Researcher: The target is a bacterial collagen-like protein: MTGATGPSGDIGPTGVTGPTGVTGPSGDIGPPGVTGSTGATGPSGDIGPPGATGSTGATGAVLDFADFYALMPPDNAATVAVGGDVDFPRDGPFSGAGIARTGADTFNLSAIGSYQVLFQVSVTEAGQLVLTLNSGAGAVELAYTVVGRATGTSQIVGMALVQTSVINSILTVRNPASESTALTITPLAGGTESVSAHLVITRLR

The starting binder is a nanobody: QLQLVESGGGLVQAGGSMRLSCAASRNISLFLVGWHRQAPGKQRELVAKIQGTQVGYADSVKGRFTISRDNTKNTVYLQMNSLKVEDTAVYYCAANSTDEAKMYWGQGTQVTVSS

Predicted structure:
Amino acid sequence: MTGATGPSGDIGPTGVTGPTGVTGPSGDIGPPGVTGSTGATGPSGDIGPPGATGSTGATGAVLDFADFYALMPPDNAATVAVGGDVDFPRDGPFSGAGIARTGADTFNLSAIGSYQVLFQVSVTEAGQLVLTLNSGAGAVELAYTVVGRATGTSQIVGMALVQTSVINSILTVRNPASESTALTITPLAGGTESVSAHLVITRLR
Amino acid sequence: QLQLVESGGGLVQAGGSMRLSCAASRNISLFLVGWHRQAPGKQRELVAKIQGTQVGYADSVKGRFTISRDNTKNTVYLQMNSLKVEDTAVYYCAANSTDEAKMYWGQGTQVTVSS
């Protein structure tokens, strides 16, 4: 079903090579200290990029993704006011650069595309959260993404596909402007470890 | 408090190479560090980022730019090869610390690629 050869890699990670002074003449590296009195290790000169990758048929592109998160405490110590955005100030695993933090609560989606967006946030009050998208003329709440709970002190979990129409759209998670209650992001639940909140964004195409 | 100072910019002909450095005032081995650029009249864009051993690149620079770090010098590098006139911009180093939940920026260094 899937091709056995995934994409041949692009350029691999830049290597740092050990005693390359082998080189031969070390084209770039000065001789490491090697005679009698000097162990001069010049810092290695600039390491060149890895060699080119071989070509292989792609069975699927690696698209951008990122995990933005918060730990309570200490994050989100102030309530999230009506119309305000939840902070996810910490960076988790990622791929590429097309999904990028621009602030504690704002995240840039560089390419026009379709994105899977998942979030989970512990909240004390009954309430709602919504995704906003700013395509350059101000943030707009995406009504179809509203999620919430009628009773308090539990997680609000949201999951939606978001389609962008311009490059460099900004995404946030918002306490909807039509609400009347500020939200307390619950700092501890059921133990002594900080409670996480996550915003995970994956570009699908 | 963290200070970031970029260096290495300047004028280069298309097809040439250049390496930018971002020197930090203290250890940044646990930071996510990114290179951003802003061309005249354009929005600032993330070009490359590194956290630990994980790196990511914008599509426009894949295969030409390489981000790396030397933790013994508290420095992050951007090696830029096969430069194009479109790469002309002010390049900024930015670092985000999960311990402080705070983002730091350098002053920027100009890169100009002439045809």
């Amino acid at each position: 079903m899937t091709g056995a050869t995934g994409p041949s890699g692009d350029i691999g990670p830049t290597g740092v090579t050990g005693p390359t002074g082998v080189t031969g003449p070390s084209g770039d590296i000065g001789p490491p200290g090697v005679t009698g009195s000097t162990g001069a290790t010049g810092p290695s000169g600039d390491i060149g990029p890895p060699g080119a990758t071989g070509s292989t048929g792609a069975t699927g592109a690696v698209l951008d993704f990122a995990d933005f998160y918060a730990l309570m405490p200490p994050d989100n110590a102030a309530t999230v006011a009506v119309g305000g955005d939840v902070d996810f100030p910490r960076d988790g695993p990622f791929s590429g650069a097309g999904i990028a933090r621009t602030g504690a609560d704002t995240f840039n989606l560089s390419a026009i595309g379709s994105y899977q967006v998942l979030f989970q946030v512990s909240v004390t009050e009954a309430g709602q959260l919504v995704l906003t998208l700013n395509s350059g003329a101000g943030a707009v709440e995406l009504a179809y993404t509203v999620v919430g709970r009628a009773t308090g002190t539990s997680q609000i979990v949201g999951m939606a596909l978001v389609q962008t129409s311009v490059i460099n759209s900004i995404l946030t998670v918002r306490n909807p402007a039509s609400e009347s209650t500020a939200l307390t992001i619950t700092p501890l639940a059921g133990g002594t470890e900080s409670v996480s909140a996550h915003l995970v964004i994956t570009r699908l195409r | 408090q963290l200070q970031l100072v970029e260096s290495g910019g300047g004028l280069v002909q298309a097809g040439g190479s250049m390496r930018l450095s971002c020197a930090a005032s203290r250890n940044i081995s646990l930071f996510l560090v990114g290179w951003h650029r802003q061309a005249p009249g354009k929005q600032r864009e993330l070009v490359a980022k590194i956290q630990g051993t994980q790196v990511g690149y914008a599509d426009s620079v894949k295969g030409r730019f390489t981000i790396s770090r030397d933790n013994t010098k508290n420095t992050v590098y951007l090696q830029m090869n096969s430069l194009k006139v479109e790469d002309t911009a002010v390049y900024y180093c930015a670092a985000n610390s999960t311990d402080e939940a705070k983002m730091y920026w350098g002053q920027g260094t100009q890169v100009t690629v002439s045809s």

How does it sit, numbering each chain sequentially?

Modeller: The structures and binding outcomes here are all computed, not measured. Binder Leu32 in CDR1 and Lys49, Gln51 and Gln54 in CDR2 gather around target Phe94, while framework Leu46 rests on target Ala97 and Ala100. In CDR3, Asn96, Thr98 and Ala101 meet the target's Pro89–Arg90–Asp91 stretch, and binder Met103 lies against target Arg101.

Researcher: Does binding get worse or better with the Q54N/T98N/A101P mutant?

Modeller: Better, the prediction says, so it becomes the reference, the design we build on and compare against. Binder Asn54 keeps glutamine's contacts with target Phe94. Binder Asn98 retains the backbone hydrogen bond to target Arg90 and adds bonds to target Tyr69 and the Asp91 backbone, while binder Pro101 reaches target Arg90 as well as Pro89. Elsewhere, binder Asp59 gains a salt bridge with target Arg203, and binder Asn96 loses its bond to target Pro89. The fuller CDR3 contact may help, but no replacement is isolated.

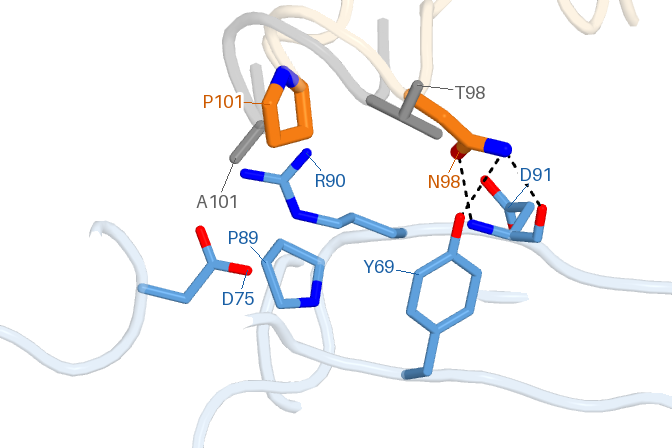
T98N and A101P near target Tyr69, Pro89, Arg90 and Asp91, with old side chains gray, new ones orange and target residues blue. These views use one predicted model apiece and draw its polar contacts as dashes; the text goes by what most predictions agree on, which may be fewer bonds.

Researcher: Would you expect Y57I/N98K/M103W to loosen the binder's hold?

Modeller: Yes, the predicted hold loosens, so the reference stays. Binder Ile57 loses tyrosine's backbone bond to target Ala97. Binder Lys98 gives up asparagine's hydrogen bonds and brings positive charge near target Arg90, though binder Trp103 still meets target Arg101. Binder Asn96 also loses its bond to target Asp91, and binder Asp59 approaches the like-charged target Asp64.

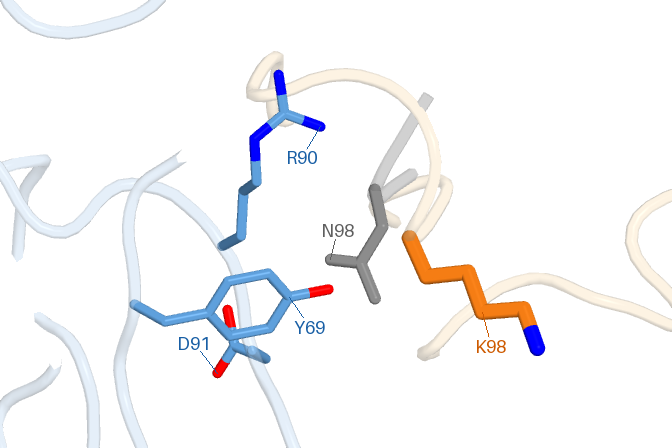
N98K beside target Tyr69, Arg90 and Asp91.

Researcher: What is your best estimate: does G56Y/D99Y strengthen, weaken or preserve binding?

Modeller: Weakens it greatly, by this estimate. In the reference, binder Gly56 skims target Phe94, Gly96 and Ala97, and binder Asp99 grazes target Arg90. The mutant has no reliable placement, so its contacts cannot be read. A ring may not fit where glycine sits, or losing negative charge near that arginine may matter.

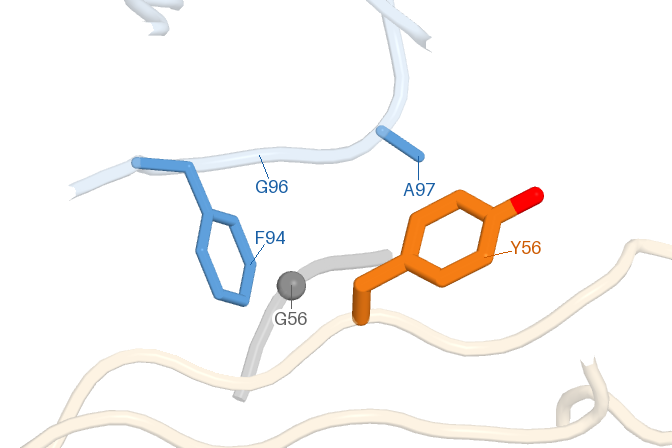
G56Y beside target Phe94, Gly96 and Ala97.

Researcher: Is binding worse or better with L32W/Q51H/P101Y?

Modeller: Far worse, as modelled. Binder Leu32 and Gln51 normally lie against target Phe94, and binder Pro101 against target Pro89 and Arg90. With aromatic rings at all three positions, no dependable complex emerges. Crowding is plausible, but the blame cannot be divided.

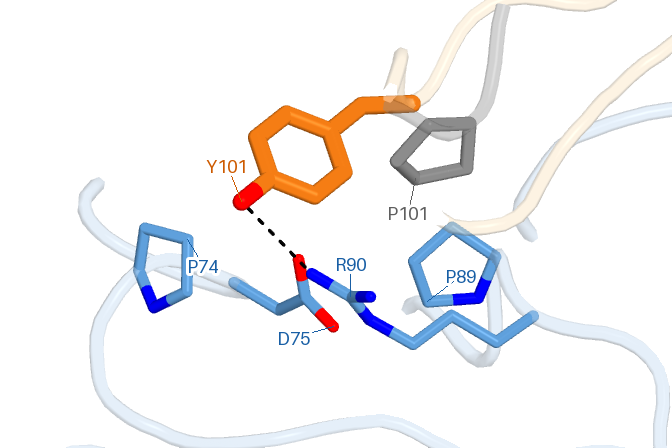
P101Y near target Pro74, Asp75, Pro89 and Arg90.

Researcher: Would G56Y/A58L/M103E loosen the hold?

Modeller: Yes, it is predicted to loosen severely. Small binder Gly56 and Ala58, both brushing target Ala97, become bulky, and the binder's position turns uncertain. Glutamate might seem a good partner for target Arg101, but it replaces a methionine that already lies against it. Both mutants containing G56Y fare badly, which casts suspicion on it without isolating it.

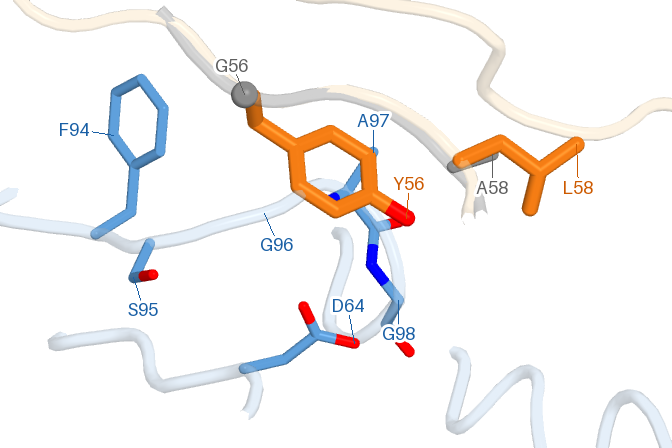
G56Y and A58L laid onto the reference pose, near target Phe94, Gly96 and Ala97.

Researcher: Does N98D alone strengthen, weaken or preserve binding?

Modeller: Strengthens it, by this estimate, and this mutant becomes the reference. Binder Asp98 keeps only the backbone bond to target Arg90, and binder Asp59 loses its salt bridge. However, binder Lys49, Gln51 and Asn96 gain hydrogen bonds to the target backbone at Ile99, Asp91 and Pro89, respectively. The benefit may come from that wider settling, or from negative charge near the arginine.

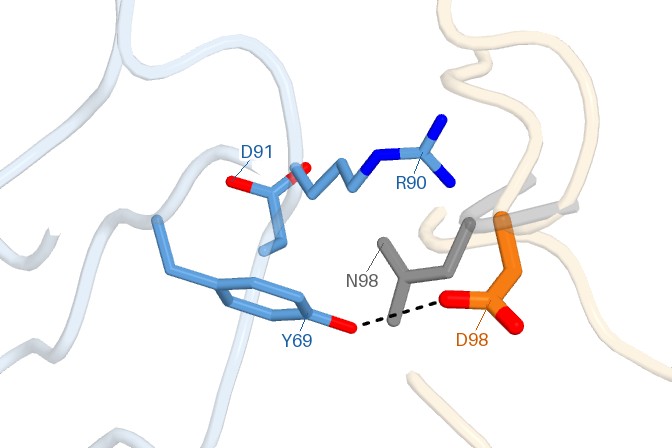
N98D beside target Tyr69, Arg90 and Asp91.

Researcher: Does binding get worse or better with Q51Y/N54S/M103Q?

Modeller: Much worse, according to the prediction. This alters binder Gln51, bonded to the backbone of target Asp91, binder Asn54, bonded to that of target Phe94, and the methionine against target Arg101. No trustworthy arrangement results. Tyrosine may be too large, serine too short or glutamine too polar.

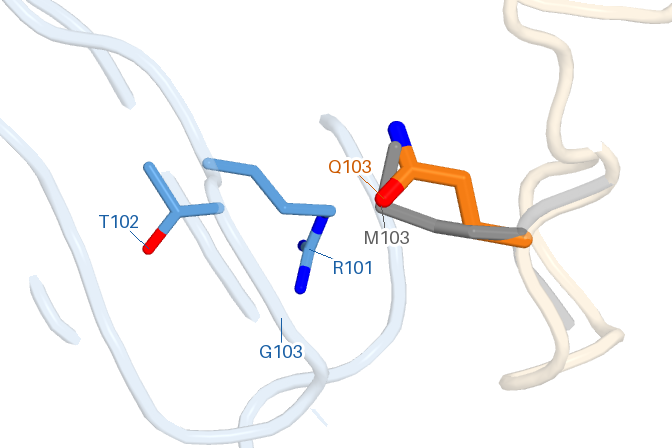
M103Q laid onto the reference pose, near target Arg101, Thr102 and Gly103.

Researcher: Would you expect V55P to loosen the hold?

Modeller: Yes, the modelled hold loosens sharply. Valine and proline at this CDR2 position both just graze target Phe94. Binder Asn96 loses its bond to target Pro89, while binder Tyr57 gains one to target Ala97. That exchange hardly explains so large a drop. Proline may strain the binder's backbone.

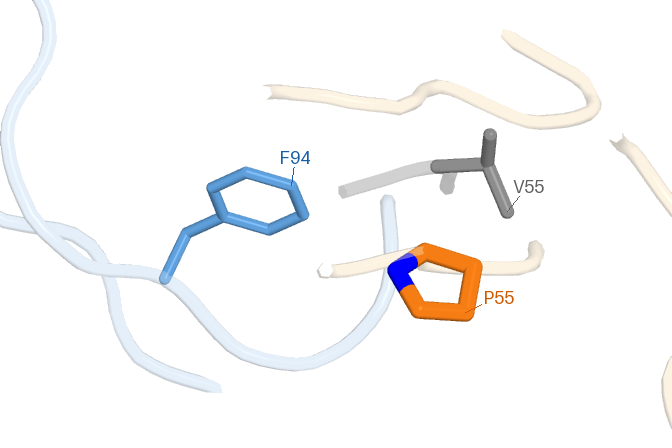
V55P beside target Phe94.

Researcher: And your estimate for V55T: stronger, weaker or preserved binding?

Modeller: Roughly preserved, by this estimate, and the reference keeps valine. Threonine makes the same glancing contact with target Phe94. It shares valine's branched shape and, unlike proline, its backbone NH, so geometry may matter more here than hydrophobicity.

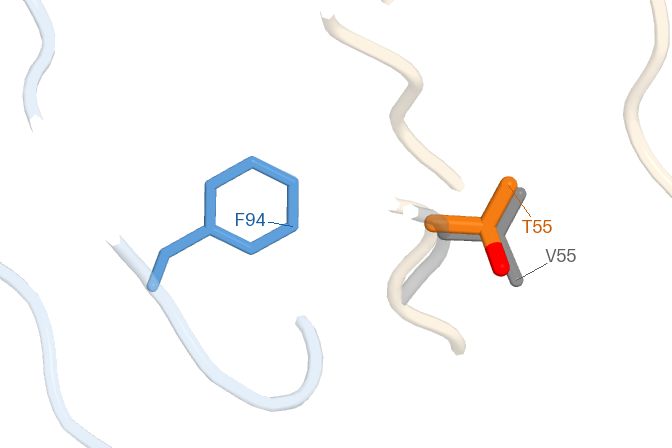
V55T beside target Phe94.

Researcher: Is binding worse or better with V55T/N96D?

Modeller: Far worse, in the prediction. Binder Asn96 hydrogen-bonds to target Asp91 and the Pro89 backbone in the reference, whereas the mutant finds no convincing fit. Since V55T alone changes little, N96D is the likely cause.

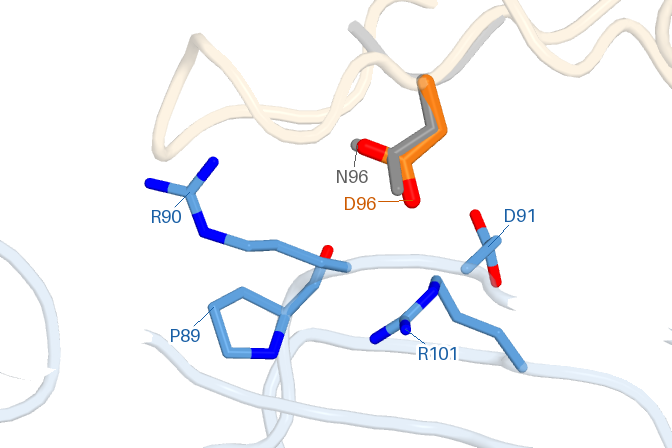
N96D laid onto the reference pose, near target Pro89, Arg90, Asp91 and Arg101.

Researcher: Would D98I loosen the hold?

Modeller: Yes, a large loss is predicted. Binder Asp98 bonds to target Arg90 through its backbone, which isoleucine could do in principle, yet the mutant cannot be placed reliably. A branched, oily side chain probably suits this polar patch or the loop's shape poorly.

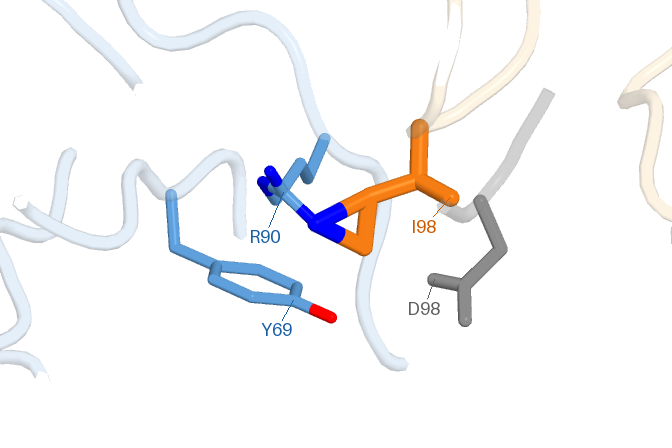
D98I beside target Tyr69 and Arg90.

Researcher: Does N54F/D99E/P101Q strengthen, weaken or preserve binding?

Modeller: Weakens it greatly, by this estimate. The binder loses a small amide beside target Phe94 and a rigid ring against target Pro89 and Arg90, while its acid at 99 merely lengthens. The resulting complex is too uncertain to show which replacement matters.

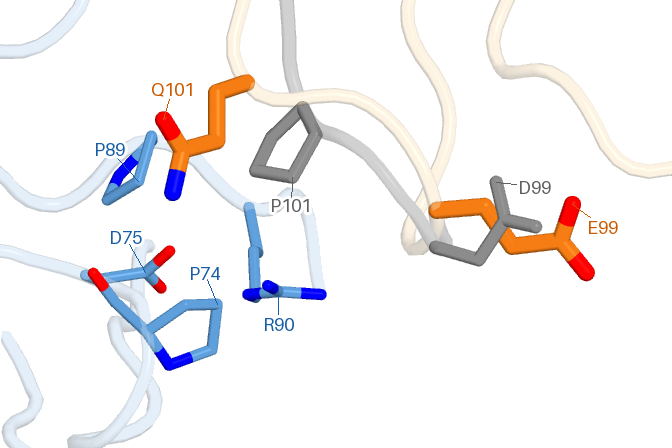
P101Q and D99E laid onto the reference pose, near target Asp75, Pro89 and Arg90.

Researcher: Does binding get worse or better with S97D/D98N?

Modeller: Better, as computed, making this the new reference. Binder Asn98 keeps the backbone bond to target Arg90, nestles against that residue and target Asp91, and bonds to the latter's backbone. Binder Tyr57 gains a backbone bond with target Ala97. Neither serine nor aspartate at binder position 97 makes steady contact. Since aspartate earlier beats asparagine at 98, perhaps this pair keeps a useful loop charge while restoring the amide.

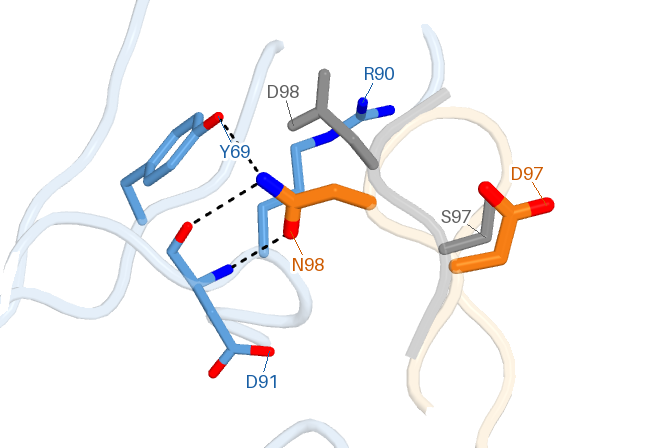
S97D and D98N near target Tyr69, Arg90 and Asp91.

Researcher: Would you expect N54I/P101G to loosen the hold?

Modeller: Yes, it is expected to loosen. Binder Ile54 still touches target Phe94 but loses asparagine's hydrogen bond to its backbone. Binder Gly101 scarcely reaches target Pro89 and Arg90, where proline sits snugly, and may make the loop floppier. Binder Tyr57's backbone bond also disappears.

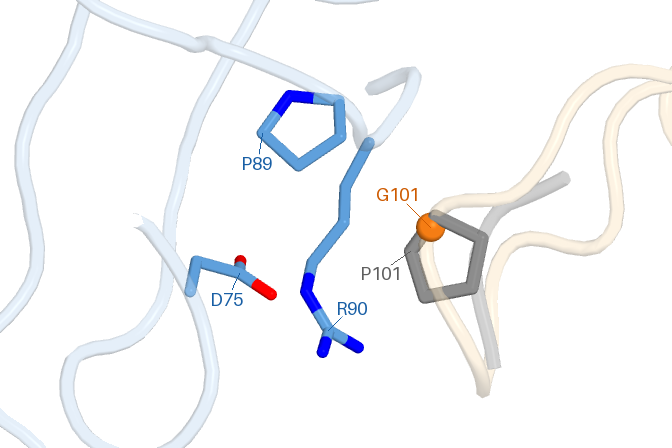
P101G near target Asp75, Pro89 and Arg90.

Researcher: What is your estimate for N96D by itself?

Modeller: Much weaker predicted binding. Asparagine's bonds to target Pro89 and Asp91 give way to an unresolved interface. Aspartate is nearly the same size, but it cannot donate those hydrogen bonds and would face the negative charge of target Asp91, which probably explains the loss.

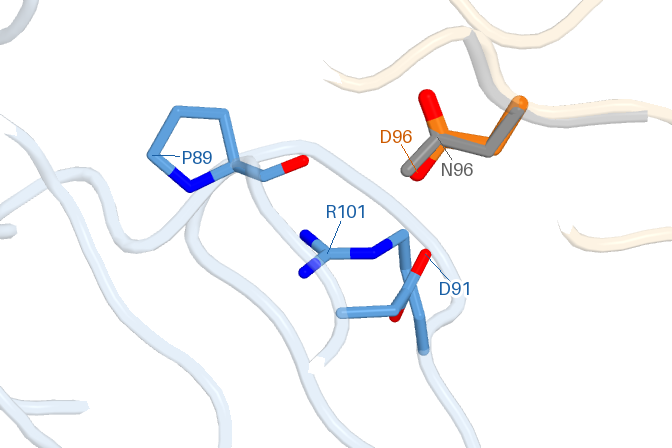
N96D laid onto the reference pose, near target Pro89, Asp91 and Arg101.

Researcher: Is binding worse or better with L32K?

Modeller: Far worse, as modelled. Binder Leu32 leans on target Asp91 and Phe94. Lysine could conceivably pair with the acid, but no credible pose appears, suggesting that this spot needs nonpolar contact with the ring.

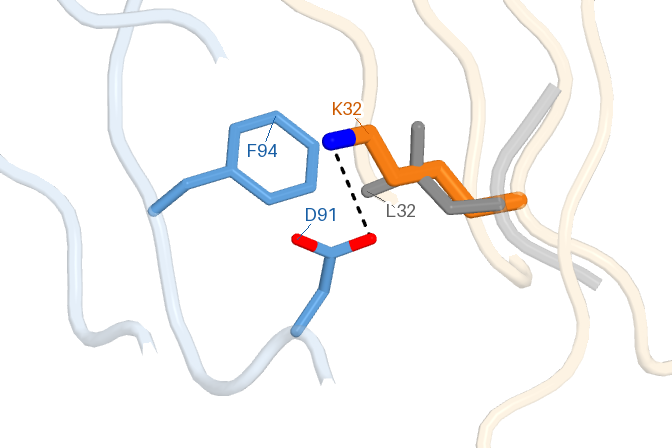
L32K beside target Asp91 and Phe94.

Researcher: Would N54D/N96D/P101A loosen the hold?

Modeller: Yes, drastically, in the prediction. Two binder amides that bond to target Phe94, Pro89 and Asp91 become acids, and the proline against target Arg90 is removed, leaving no well-defined complex. N96D alone is damaging enough that the other replacements cannot be judged.

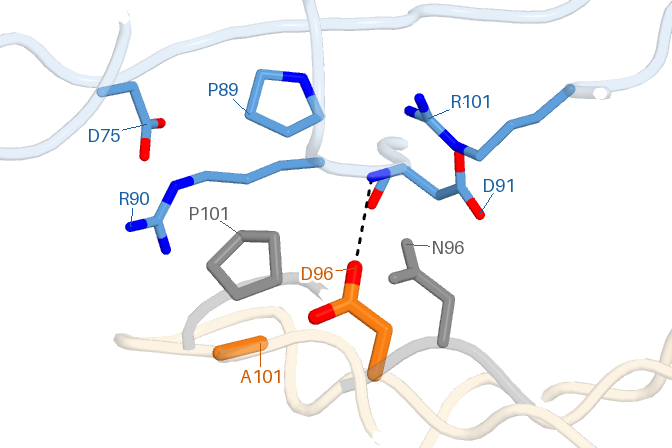
N96D and P101A near target Pro89, Arg90, Asp91 and Arg101.

Researcher: Which design comes out best overall?

Modeller: The one carrying Q54N/S97D/T98N/A101P relative to the start. Its predicted binding is far better, with a confidently modelled interface: QLQLVESGGGLVQAGGSMRLSCAASRNISLFLVGWHRQAPGKQRELVAKIQGTNVGYADSVKGRFTISRDNTKNTVYLQMNSLKVEDTAVYYCAANDNDEPKMYWGQGTQVTVSS

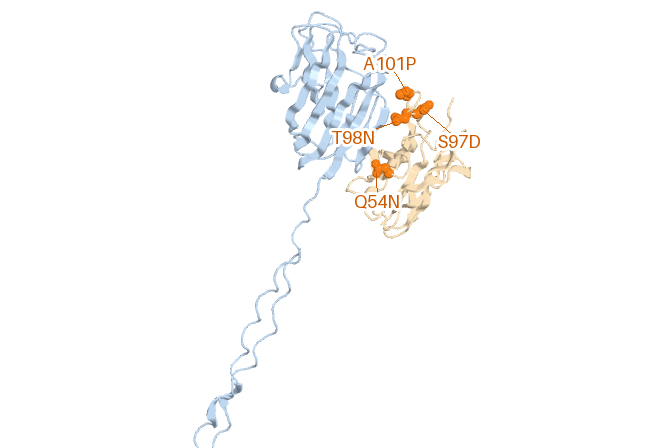
The whole final complex, with the target pale blue, the binder pale orange and side chains that differ from the start as orange spheres.

Researcher: So what does this target want from a binder?

Modeller: The predictions favor close packing around target Phe94, with hydrogen bonds to the nearby exposed backbone. On the binder, that means nonpolar Leu32 and the donors Lys49, Gln51 and Asn54, supported by Leu46 and the Tyr57 backbone at target Ala97, and by binder Met103 at target Arg101.

Along target Pro89 to Asp91, they favor a binder with a neutral amide at 96, a compact proline at 101 and a small polar residue at 98, best as asparagine with aspartate at 97. The preferences at 51, 54, 57, 97, 101 and 103 rest on combined replacements, and those at 46 and 49 on contacts alone.

They argue against lysine at binder position 32, proline at 55, aspartate at 96 and isoleucine at 98, and, less certainly, against bulk at 56.